# Designing a nanobody against trans-L-3-hydroxyproline dehydratase

A phenylalanine on a strand marks this site on trans-L-3-hydroxyproline dehydratase from a jawed vertebrate. Beside it, a loop glycine offers bare backbone for hydrogen bonds, and a nearby helix carries an arginine and several acidic side chains. The binder is a 124-residue nanobody. All structures and binding outcomes here come from computation, not measurement.

Target sequence: MGASQEATQRQAAAPKHAPVRCCSASEETLSCGSHHRPDVIVDVLGFGKIKVDIGYGGAFYAYVSANKFGLDVCSSKTRDLVDAASAVTEAVKAQVKLHHPDSEDLAFLYGTILTDGNDAFSEEPTANICVFADAQVDRSPTGSGVTGRIALQYHKGLIQLNQTRTFKSGTTDSLFTGKAVKETICGDFKAVTVEVSGQAYYTGTAHFVFENEDMLKNGFFLK

Starting nanobody: EVQLVESGGGVVQPGGSLRLSCAASGFTVSNSIMYWYRQAAGIERELIASIFRGGSTYYVDSVKGRFTISRDNSENTMYLQMNSLRAEDTGLYYCTARVFEGDSYYSASGTDYWGQGTLVTVSS

In silico complex, binder last:
């Protein structure tokens, strides 16, 4: 039975040694999410002025729709998605100063999440691809990324407390759910406690049976 | 040494067409993200179009449907086909490339290079 093995999601944005638990079967993880810097304009070389949101859910991410780059998170080549996300990450690092209330060592952009642009609530999954660290692609929707995105959507009035939203990886189709369960404060920032739930998947699910090693290698970097 | 040399600019009537070329040396165009920028007099450079390493293309709204970016790997050259030209398309057109180090398929580290530009004038 095919399930993405890495869909247990290893804290794609795990802060140093922080226990972020998403993706175990039927387990729920609560984390503080903050909209931090919505609607920031950055100059992205090769694409001009791009509006991004910066959110925090255990790590800082920039969020922007792939269509700003003429790309689709579900069908475009991974190389092109990674190149676009990396350009955004470089632009944000160079042009936007981040602040973390607990430590300046945590005040850095971990990566960029390209979305399908569907920020308003829908019962249909919203797709994304997370590109973090040295251009690595998360095989899951990324638990800390879902946390920050829920906080952004709540801040913008696009979802309500206890409204569950489904998130899909554009590369593997793995699913997480997230919901803002209560308002809170994270340092100086208005925030929400976010519940993220996911399931463990073995790598063979999309191809079934015997392509597990190929799926892990190919599905992660080849489209 | 990396070089980008634009050519194909000139004077054309409104509604006309031009094809710009950007000959690259010192790197392989298929392992770079390449761009066309335009600068009109008194205005900052503006992005026109991009082509990614994997071949995906991007266009700003003002040229979408009229301009086509492409590359020819065998000639190591990028092109911009400009159709239905308008007076506001007048300007100096620059070829730009982000060139990645090594042979890594997913290397995120790149260096940006600019050409000297080729002038396009659209006038009656």
């Amino acid at each position: 039975m095919g399930a993405s093995q890495e869909a247990t999601q290893r804290q794609a944005a795990a802060p140093k040694h922080a226990p972020v638990r998403c993706c175990s079967a039927s387990e729920e993880t609560l984390s503080c999410g903050s909209h931090h810097r919505p609607d920031v304009i950055v100059d992205v070389l090769g694409f001009g002025k791009i509006k991004v949101d910066i959110g925090y859910g255990g790590a800082f991410y920039a969020y922007v729709s792939a269509n700003k780059f003429g790309l689709d998170v579900c069908s475009s080549k991974t190389r092109d998605l990674v190149d676009a996300a990396s350009a955004v990450t470089e632009a944000v690092k160079a042009q936007v100063k981040l602040h973390h209330p607990d430590s300046e060592d945590l005040a850095f952009l971990y990566g960029t999440i390209l979305t399908d642009g569907n920020d308003a609530f829908s019962e249909e999954p919203t797709a994304n691809i997370c590109v973090f660290a040295d251009a690595q692609v998360d095989r899951s929707p990324t638990g800390s990324g879902v946390t920050g995105r829920i906080a952004l959507q709540y801040h913008k009035g696009l979802i309500q407390l206890n409204q569950t939203r489904t998130f899909k990886s554009g590369t593997t189709d793995s699913l997480f759910t997230g919901k803002a369960v209560k308002e809170t404060i994270c340092g100086d920032f208005k925030a929400v406690t976010v519940e993220v739930s996911g399931q463990a998947y073995y790598t063979g699910t999309a191809h079934f049976v015997f392509e597990n090693e190929d799926m892990l290698k190919n599905g992660f970097f080849l489209k | 040494e990396v070089q980008l040399v634009e050519s194909g600019g000139g004077v054309v009537q409104p509604g006309g067409s031009l094809r710009l070329s950007c000959a690259a040396s010192g790197f392989t165009v298929s392992n770079s993200i390449m761009y066309w920028y335009r600068q009109a007099a008194g205005i900052e450079r503006e992005l026109i179009a991009s082509i990614f390493r994997g071949g995906s293309t991007y266009y700003v709204d003002s040229v979408k449907g009229r301009f086509t970016i492409s590359r020819d790997n065998s000639e190591n050259t990028m092109y911009l086909q400009m159709n239905s030209l308008r007076a506001e398309d007048t300007g100096l057109y620059y070829c730009t490339a982000r060139v990645f180090e090594g042979d890594s398929y997913y290397s995120a580290s790149g260096t940006d290079y600019w050409g000297q530009g080729t002038l396009v004038t659209v006038s009656s």

Numbering is sequential along each chain. Initially, the binder's CDR2 lies against target Phe47 and the helix bearing Asp80 and Asp83. CDR1 and the framework meet target Gly46, while CDR3 reaches target Leu45, Arg79 and Glu90.

## Y105V

Binder Tyr105 in CDR3 rests against target Arg79. Can a small, branched valine stand in for it?

The substitution is predicted to be neutral, so the starting design remains the running best. Valine still meets target Arg79 and adds Val82, suggesting that this contact needs no ring.

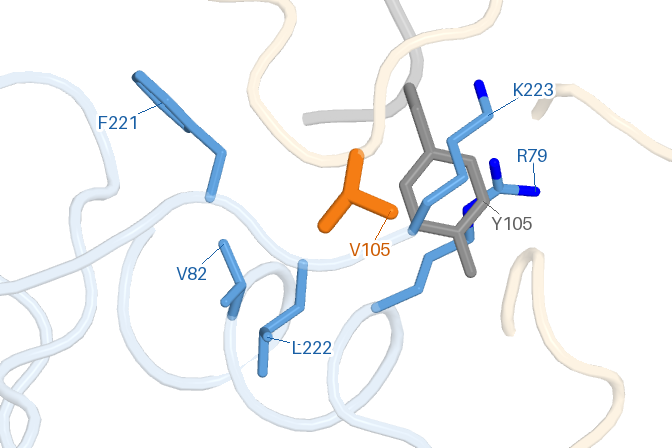
Y105V near target Arg79 and Val82, with the old side chain gray, the new one orange and target residues blue. Each close-up shows one of several predicted models, with close polar atoms joined by dashes; some don't hold up in repeat predictions, and the text doesn't count them.

## T111A

Binder Thr111 in CDR3 has no lasting contact with the target. What does trimming it to alanine do?

Predicted binding is improved, and this design becomes the running best. Alanine makes no lasting contact either, so the interface does not explain the gain.

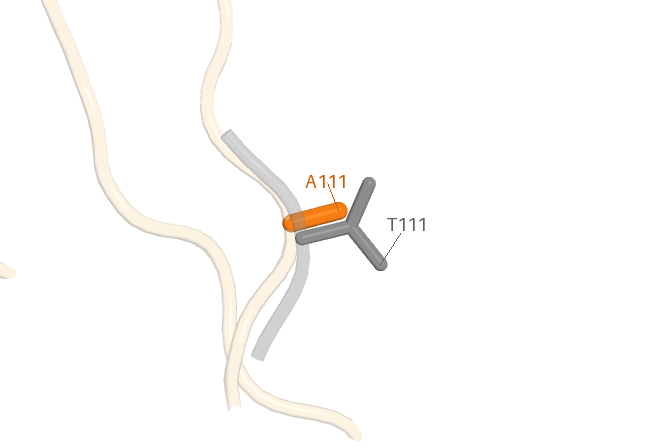
T111A, with no target residue near enough to show.

## I33W + F52M + G54S + S109G

In CDR1, binder Ile33 touches target Asp83. In CDR2, Phe52 nestles among target Phe47, Leu71, Asp80 and Ala84, and Gly54 makes backbone hydrogen bonds to target Lys77 and Asp80. CDR3's Ser109 grazes target Glu90. What happens when all four change?

The combination is predicted to be deleterious and is dropped. Trp33 spreads over target Gly46, Phe47, Asp83 and Ala87, but Met52 loses target Ala84, Ser54 loses the hydrogen bond to target Lys77, and Gly109 has no steady partner. Binder Ser56 also loses part of its hold on target Asp80. A disturbed CDR2 may outweigh the tryptophan's wider reach, though no single substitution can be blamed.

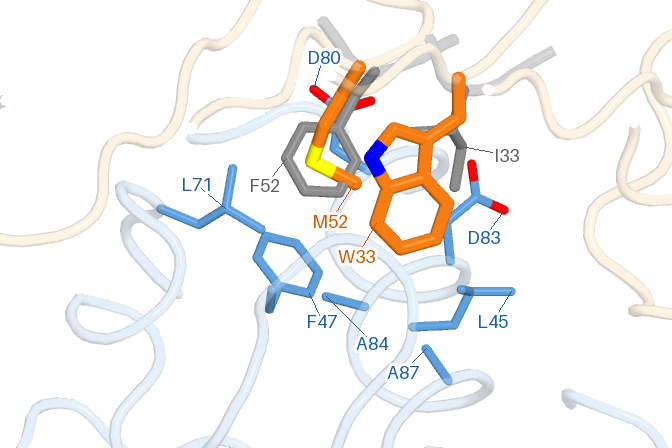
F52M and I33W among target Phe47, Leu71, Asp80, Asp83 and Ala87.

## Y58R + S109Y

Binder Tyr58 in CDR2 leans on target Phe47 and Phe69, while binder Ser109 skims target Glu90. How do arginine and tyrosine fare in their places?

Predicted binding is reduced, and the running best stands. Arg58 hydrogen-bonds to the backbone of target Lys68 and touches Phe69 and Gly70, while Tyr109 finds no steady contact. A long, charged side chain may fit poorly at 58, but either substitution could be responsible.

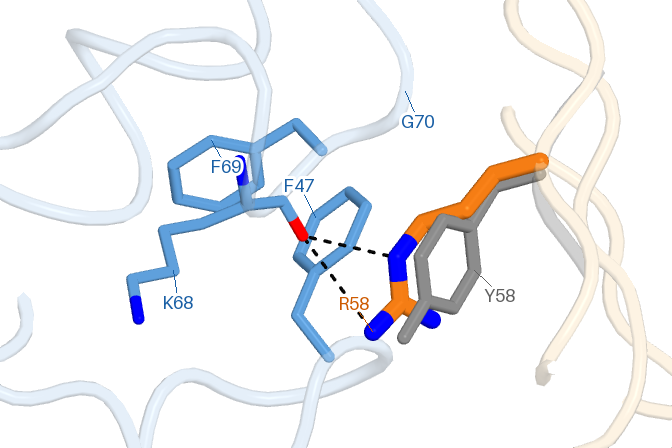
Y58R beside target Phe47, Lys68, Phe69 and Gly70.

## F52L

Binder Phe52 contacts target Phe47, Leu71, Asp80 and Ala84. Does leucine, also hydrophobic, serve as well?

It is predicted to be deleterious and is not kept. Leucine loses target Ala84 while retaining the other partners, and target Leu45 trades binder Asp112 for Tyr35. A broad, flat ring probably fills this space better.

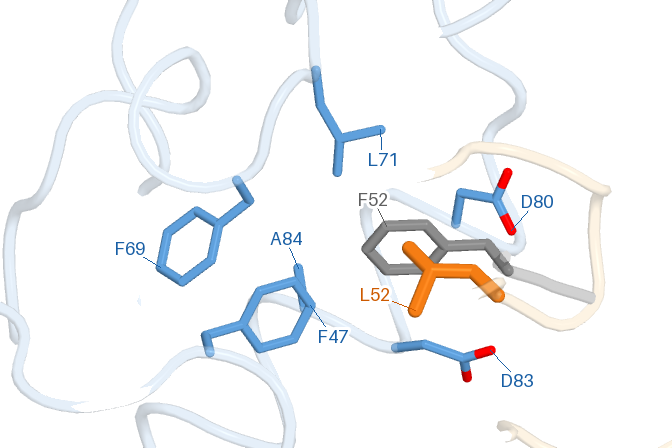
F52L among target Phe47, Leu71, Asp80 and Ala84.

## F52Y + S109G

What if binder Phe52, in that same niche beside target Phe47, gains a hydroxyl, while binder Ser109, at the edge of target Glu90, loses its side chain?

Predicted binding is essentially unchanged, and neither substitution is carried forward. Tyr52 gives up target Ala84 but hydrogen-bonds to the backbone of Phe69, perhaps an even trade. Gly109 still only brushes target Glu90.

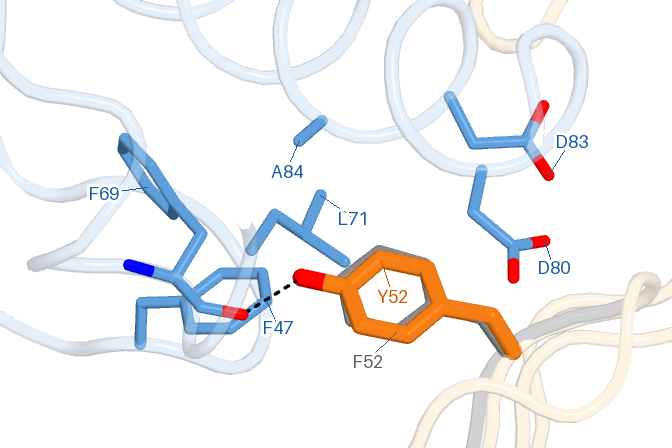
F52Y near target Phe47, Phe69, Leu71 and Ala84.

## F52Y + D112Q

Binder Asp112 in CDR3 lies against target Leu45. What follows when it becomes glutamine, and binder Phe52, beside target Phe47 and Leu71, again becomes tyrosine?

This pair is predicted to be beneficial and joins the running best. Tyr52 again bonds to the backbone of target Phe69, and Gln112 keeps target Leu45 while bonding to the backbone of Gly46. Binder Arg98 exchanges its salt bridge with target Glu90 for contact with Leu45 and Ala87, and binder Tyr58 shifts from target Phe47 to Gly70. The previous design points toward glutamine as the difference, plausibly because an amide can donate a hydrogen bond that aspartate cannot, but D112Q is not tested alone.

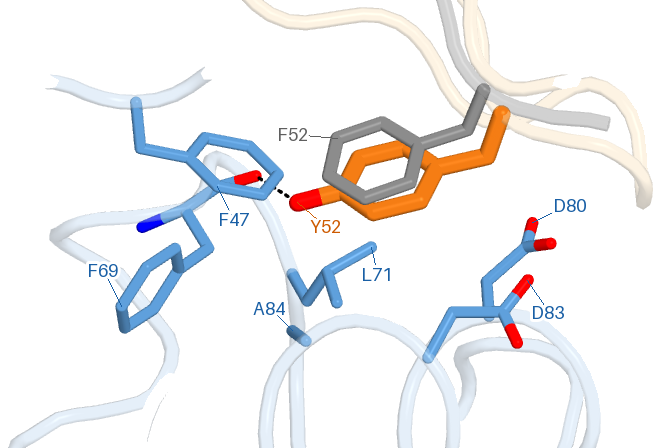
F52Y with target Phe47, Phe69, Leu71 and Asp80.

## Y58S

Binder Tyr58 now touches target Phe69 and Gly70. What comes of shrinking it to serine?

Predicted binding is improved, so Ser58 is carried forward. It touches only target Gly70. The contacts offer no clear reason, though a small residue may sit more easily here now that binder Tyr52 engages target Phe69.

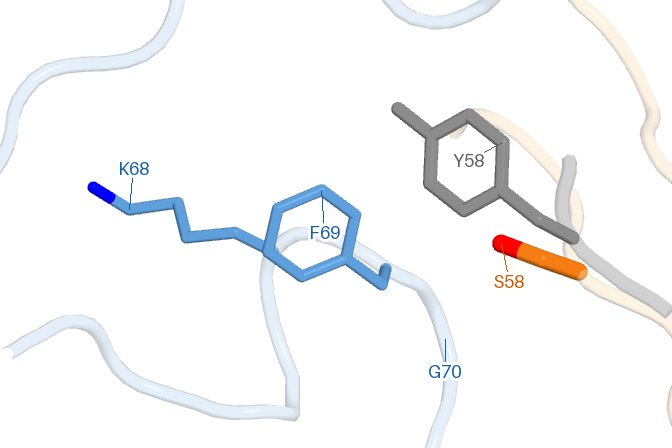
Y58S next to target Lys68, Phe69 and Gly70.

## Y35F + R53Y + S104Q + Y105D

Binder Tyr35 in CDR1 covers target Gly46 and Phe47. Arg53 in CDR2 forms a salt bridge with target Asp83 and lies against Arg79 despite their like charges. In CDR3, Ser104 grazes that same arginine, and Tyr105 holds it through packing and a backbone hydrogen bond. How does replacing all four turn out?

Predicted binding is greatly reduced, and the design is set aside. The complex cannot be modelled reliably, so there are no new contacts to read. Loss of the salt bridge is one possible cause among several.

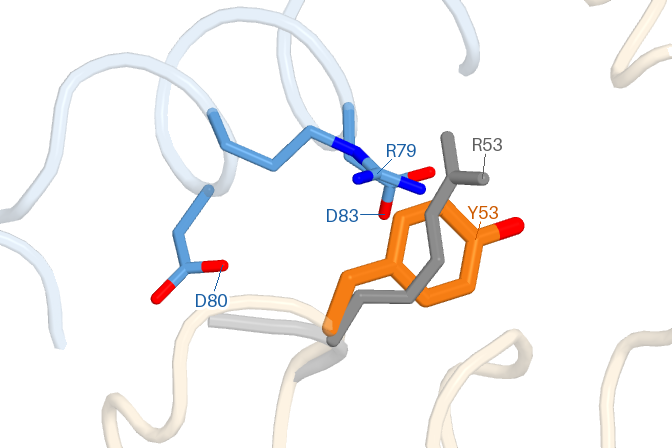
R53Y near target Arg79, Asp80 and Asp83.

## Y35E

Can glutamate take over from binder Tyr35 against target Gly46 and Phe47?

The substitution is predicted to be strongly deleterious and is discarded. No dependable binding arrangement emerges. Glutamate probably removes useful packing and buries a charge with nothing to balance it.

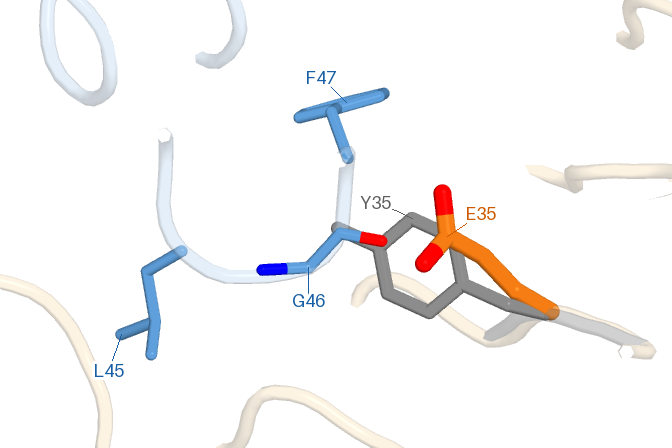
Y35E laid onto the earlier design's pose, by target Leu45, Gly46 and Phe47.

## V29I + F100Y + A108I + S109G

Binder Val29 in CDR1 and Ser109 in CDR3 currently lack steady target contacts. Also in CDR3, Phe100 rests on target Asp83, and Ala108 brushes target Ser86 and Glu90. What do these four substitutions do together?

They are predicted to be beneficial and enter the running best. Ile29 stays off the target, Tyr100 only grazes target Asp83, and Ile108 skims target Glu90 and Ala133. Gly109 makes a backbone hydrogen bond to target Glu90, binder Arg98 regains its salt bridge there, and binder Ser107 hydrogen-bonds to target Asp83. CDR3 seems to settle better along the acidic helix, but the credit belongs to the group.

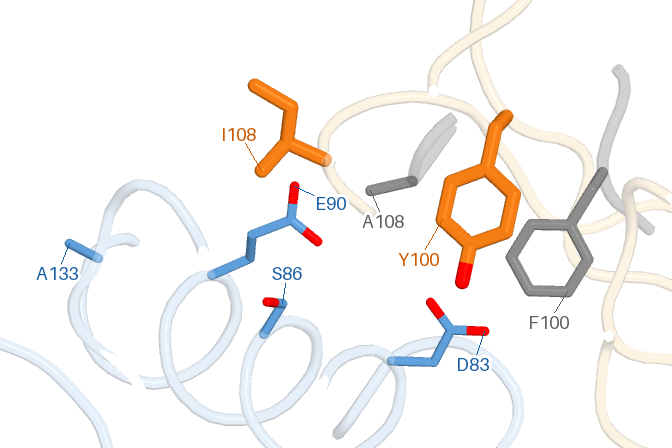
A108I and F100Y near target Asp83, Ser86, Glu90 and Ala133.

## Y35W + Y52P + I108T + G109I

Binder Tyr35 and Tyr52 both press on target Phe47, while binder Ile108 grazes target Glu90 and Gly109 bonds to it. How does the interface respond to new residues at all four?

Predicted binding is sharply reduced, leaving the running best in place. The binder cannot be placed with confidence. Proline removes a ring and constrains the backbone, and tryptophan or isoleucine could crowd their neighbours, but these effects cannot be separated.

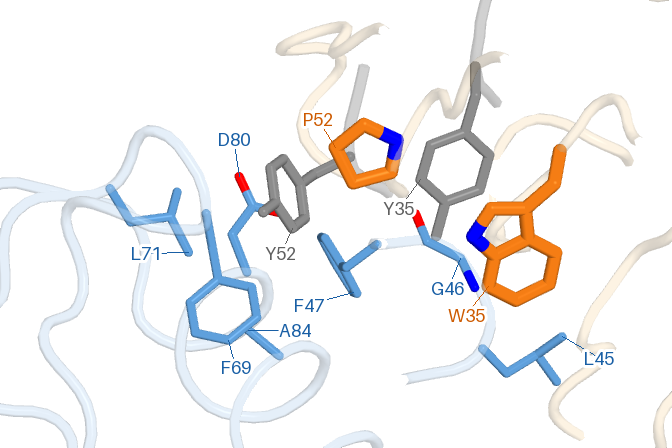
Y52P and Y35W among target Gly46, Phe47, Phe69, Leu71 and Asp80.

## R53Y + Y105D

Binder Arg53 pairs with target Asp83, and both it and Tyr105 touch target Arg79. What do these two substitutions do without Y35F and S104Q?

They are predicted to be highly deleterious by themselves and are not kept. No trustworthy complex is obtained. Removing a positive charge and adding a negative one likely suits target Asp80 and Asp83 poorly, even with Arg79 nearby.

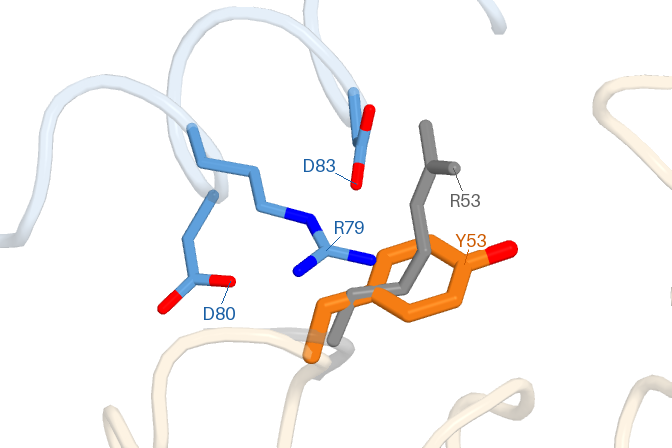
R53Y beside target Arg79, Asp80 and Asp83.

## Y52L

Binder Tyr52 touches target Phe47, Leu71 and Asp80 and bonds to the backbone of Phe69. Does leucine fit now that other positions have changed?

Predicted binding is greatly reduced, so tyrosine stays. There is no reliable model to inspect, but losing both ring and hydrogen bond is a likely cause, consistent with F52L.

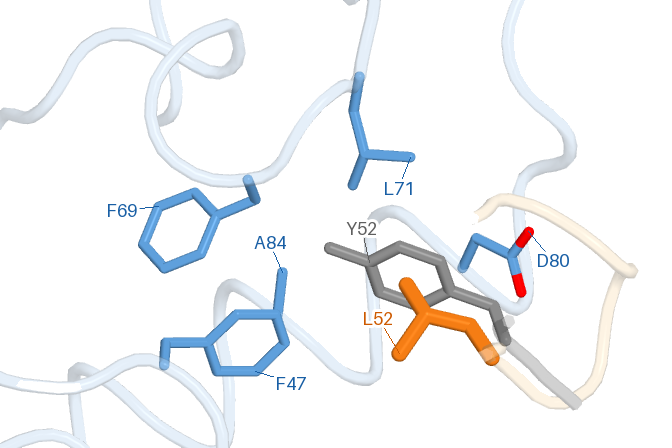
Y52L among target Phe47, Phe69, Leu71 and Asp80.

## What the target wants from a binder

The best design overall carries V29I + F52Y + Y58S + F100Y + A108I + S109G + T111A + D112Q. Its predicted binding is greatly improved over the start, and its interface is modelled with confidence.

Final nanobody: EVQLVESGGGVVQPGGSLRLSCAASGFTISNSIMYWYRQAAGIERELIASIYRGGSTSYVDSVKGRFTISRDNSENTMYLQMNSLRAEDTGLYYCTARVYEGDSYYSIGGAQYWGQGTLVTVSS

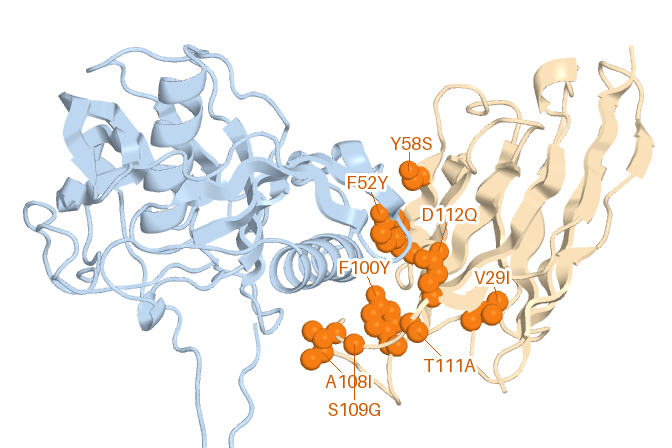
The final complex, with the target pale blue, the binder pale orange and side chains that differ from the start as orange spheres.

The predictions favor aromatic side chains at binder positions 35 and 52 around target Phe47, with tyrosine at both in the best design. Neutral hydrogen-bond donors meet the target's exposed backbone: binder Tyr52 at target Phe69, and binder Tyr37 and Gln112 at target Gly46.

Along the helix, the favored design answers acids with positive and polar groups. Binder Arg53 and Ser107 engage target Asp83, binder Gly54 and Ser56 hold target Asp80, and binder Arg98 and Gly109 meet target Glu90. Small residues are preferred at binder positions 58 and 111, although they add no contacts.

The predictions argue against leucine at binder position 52, glutamate at 35, and giving up Arg53 while placing an acid at 105.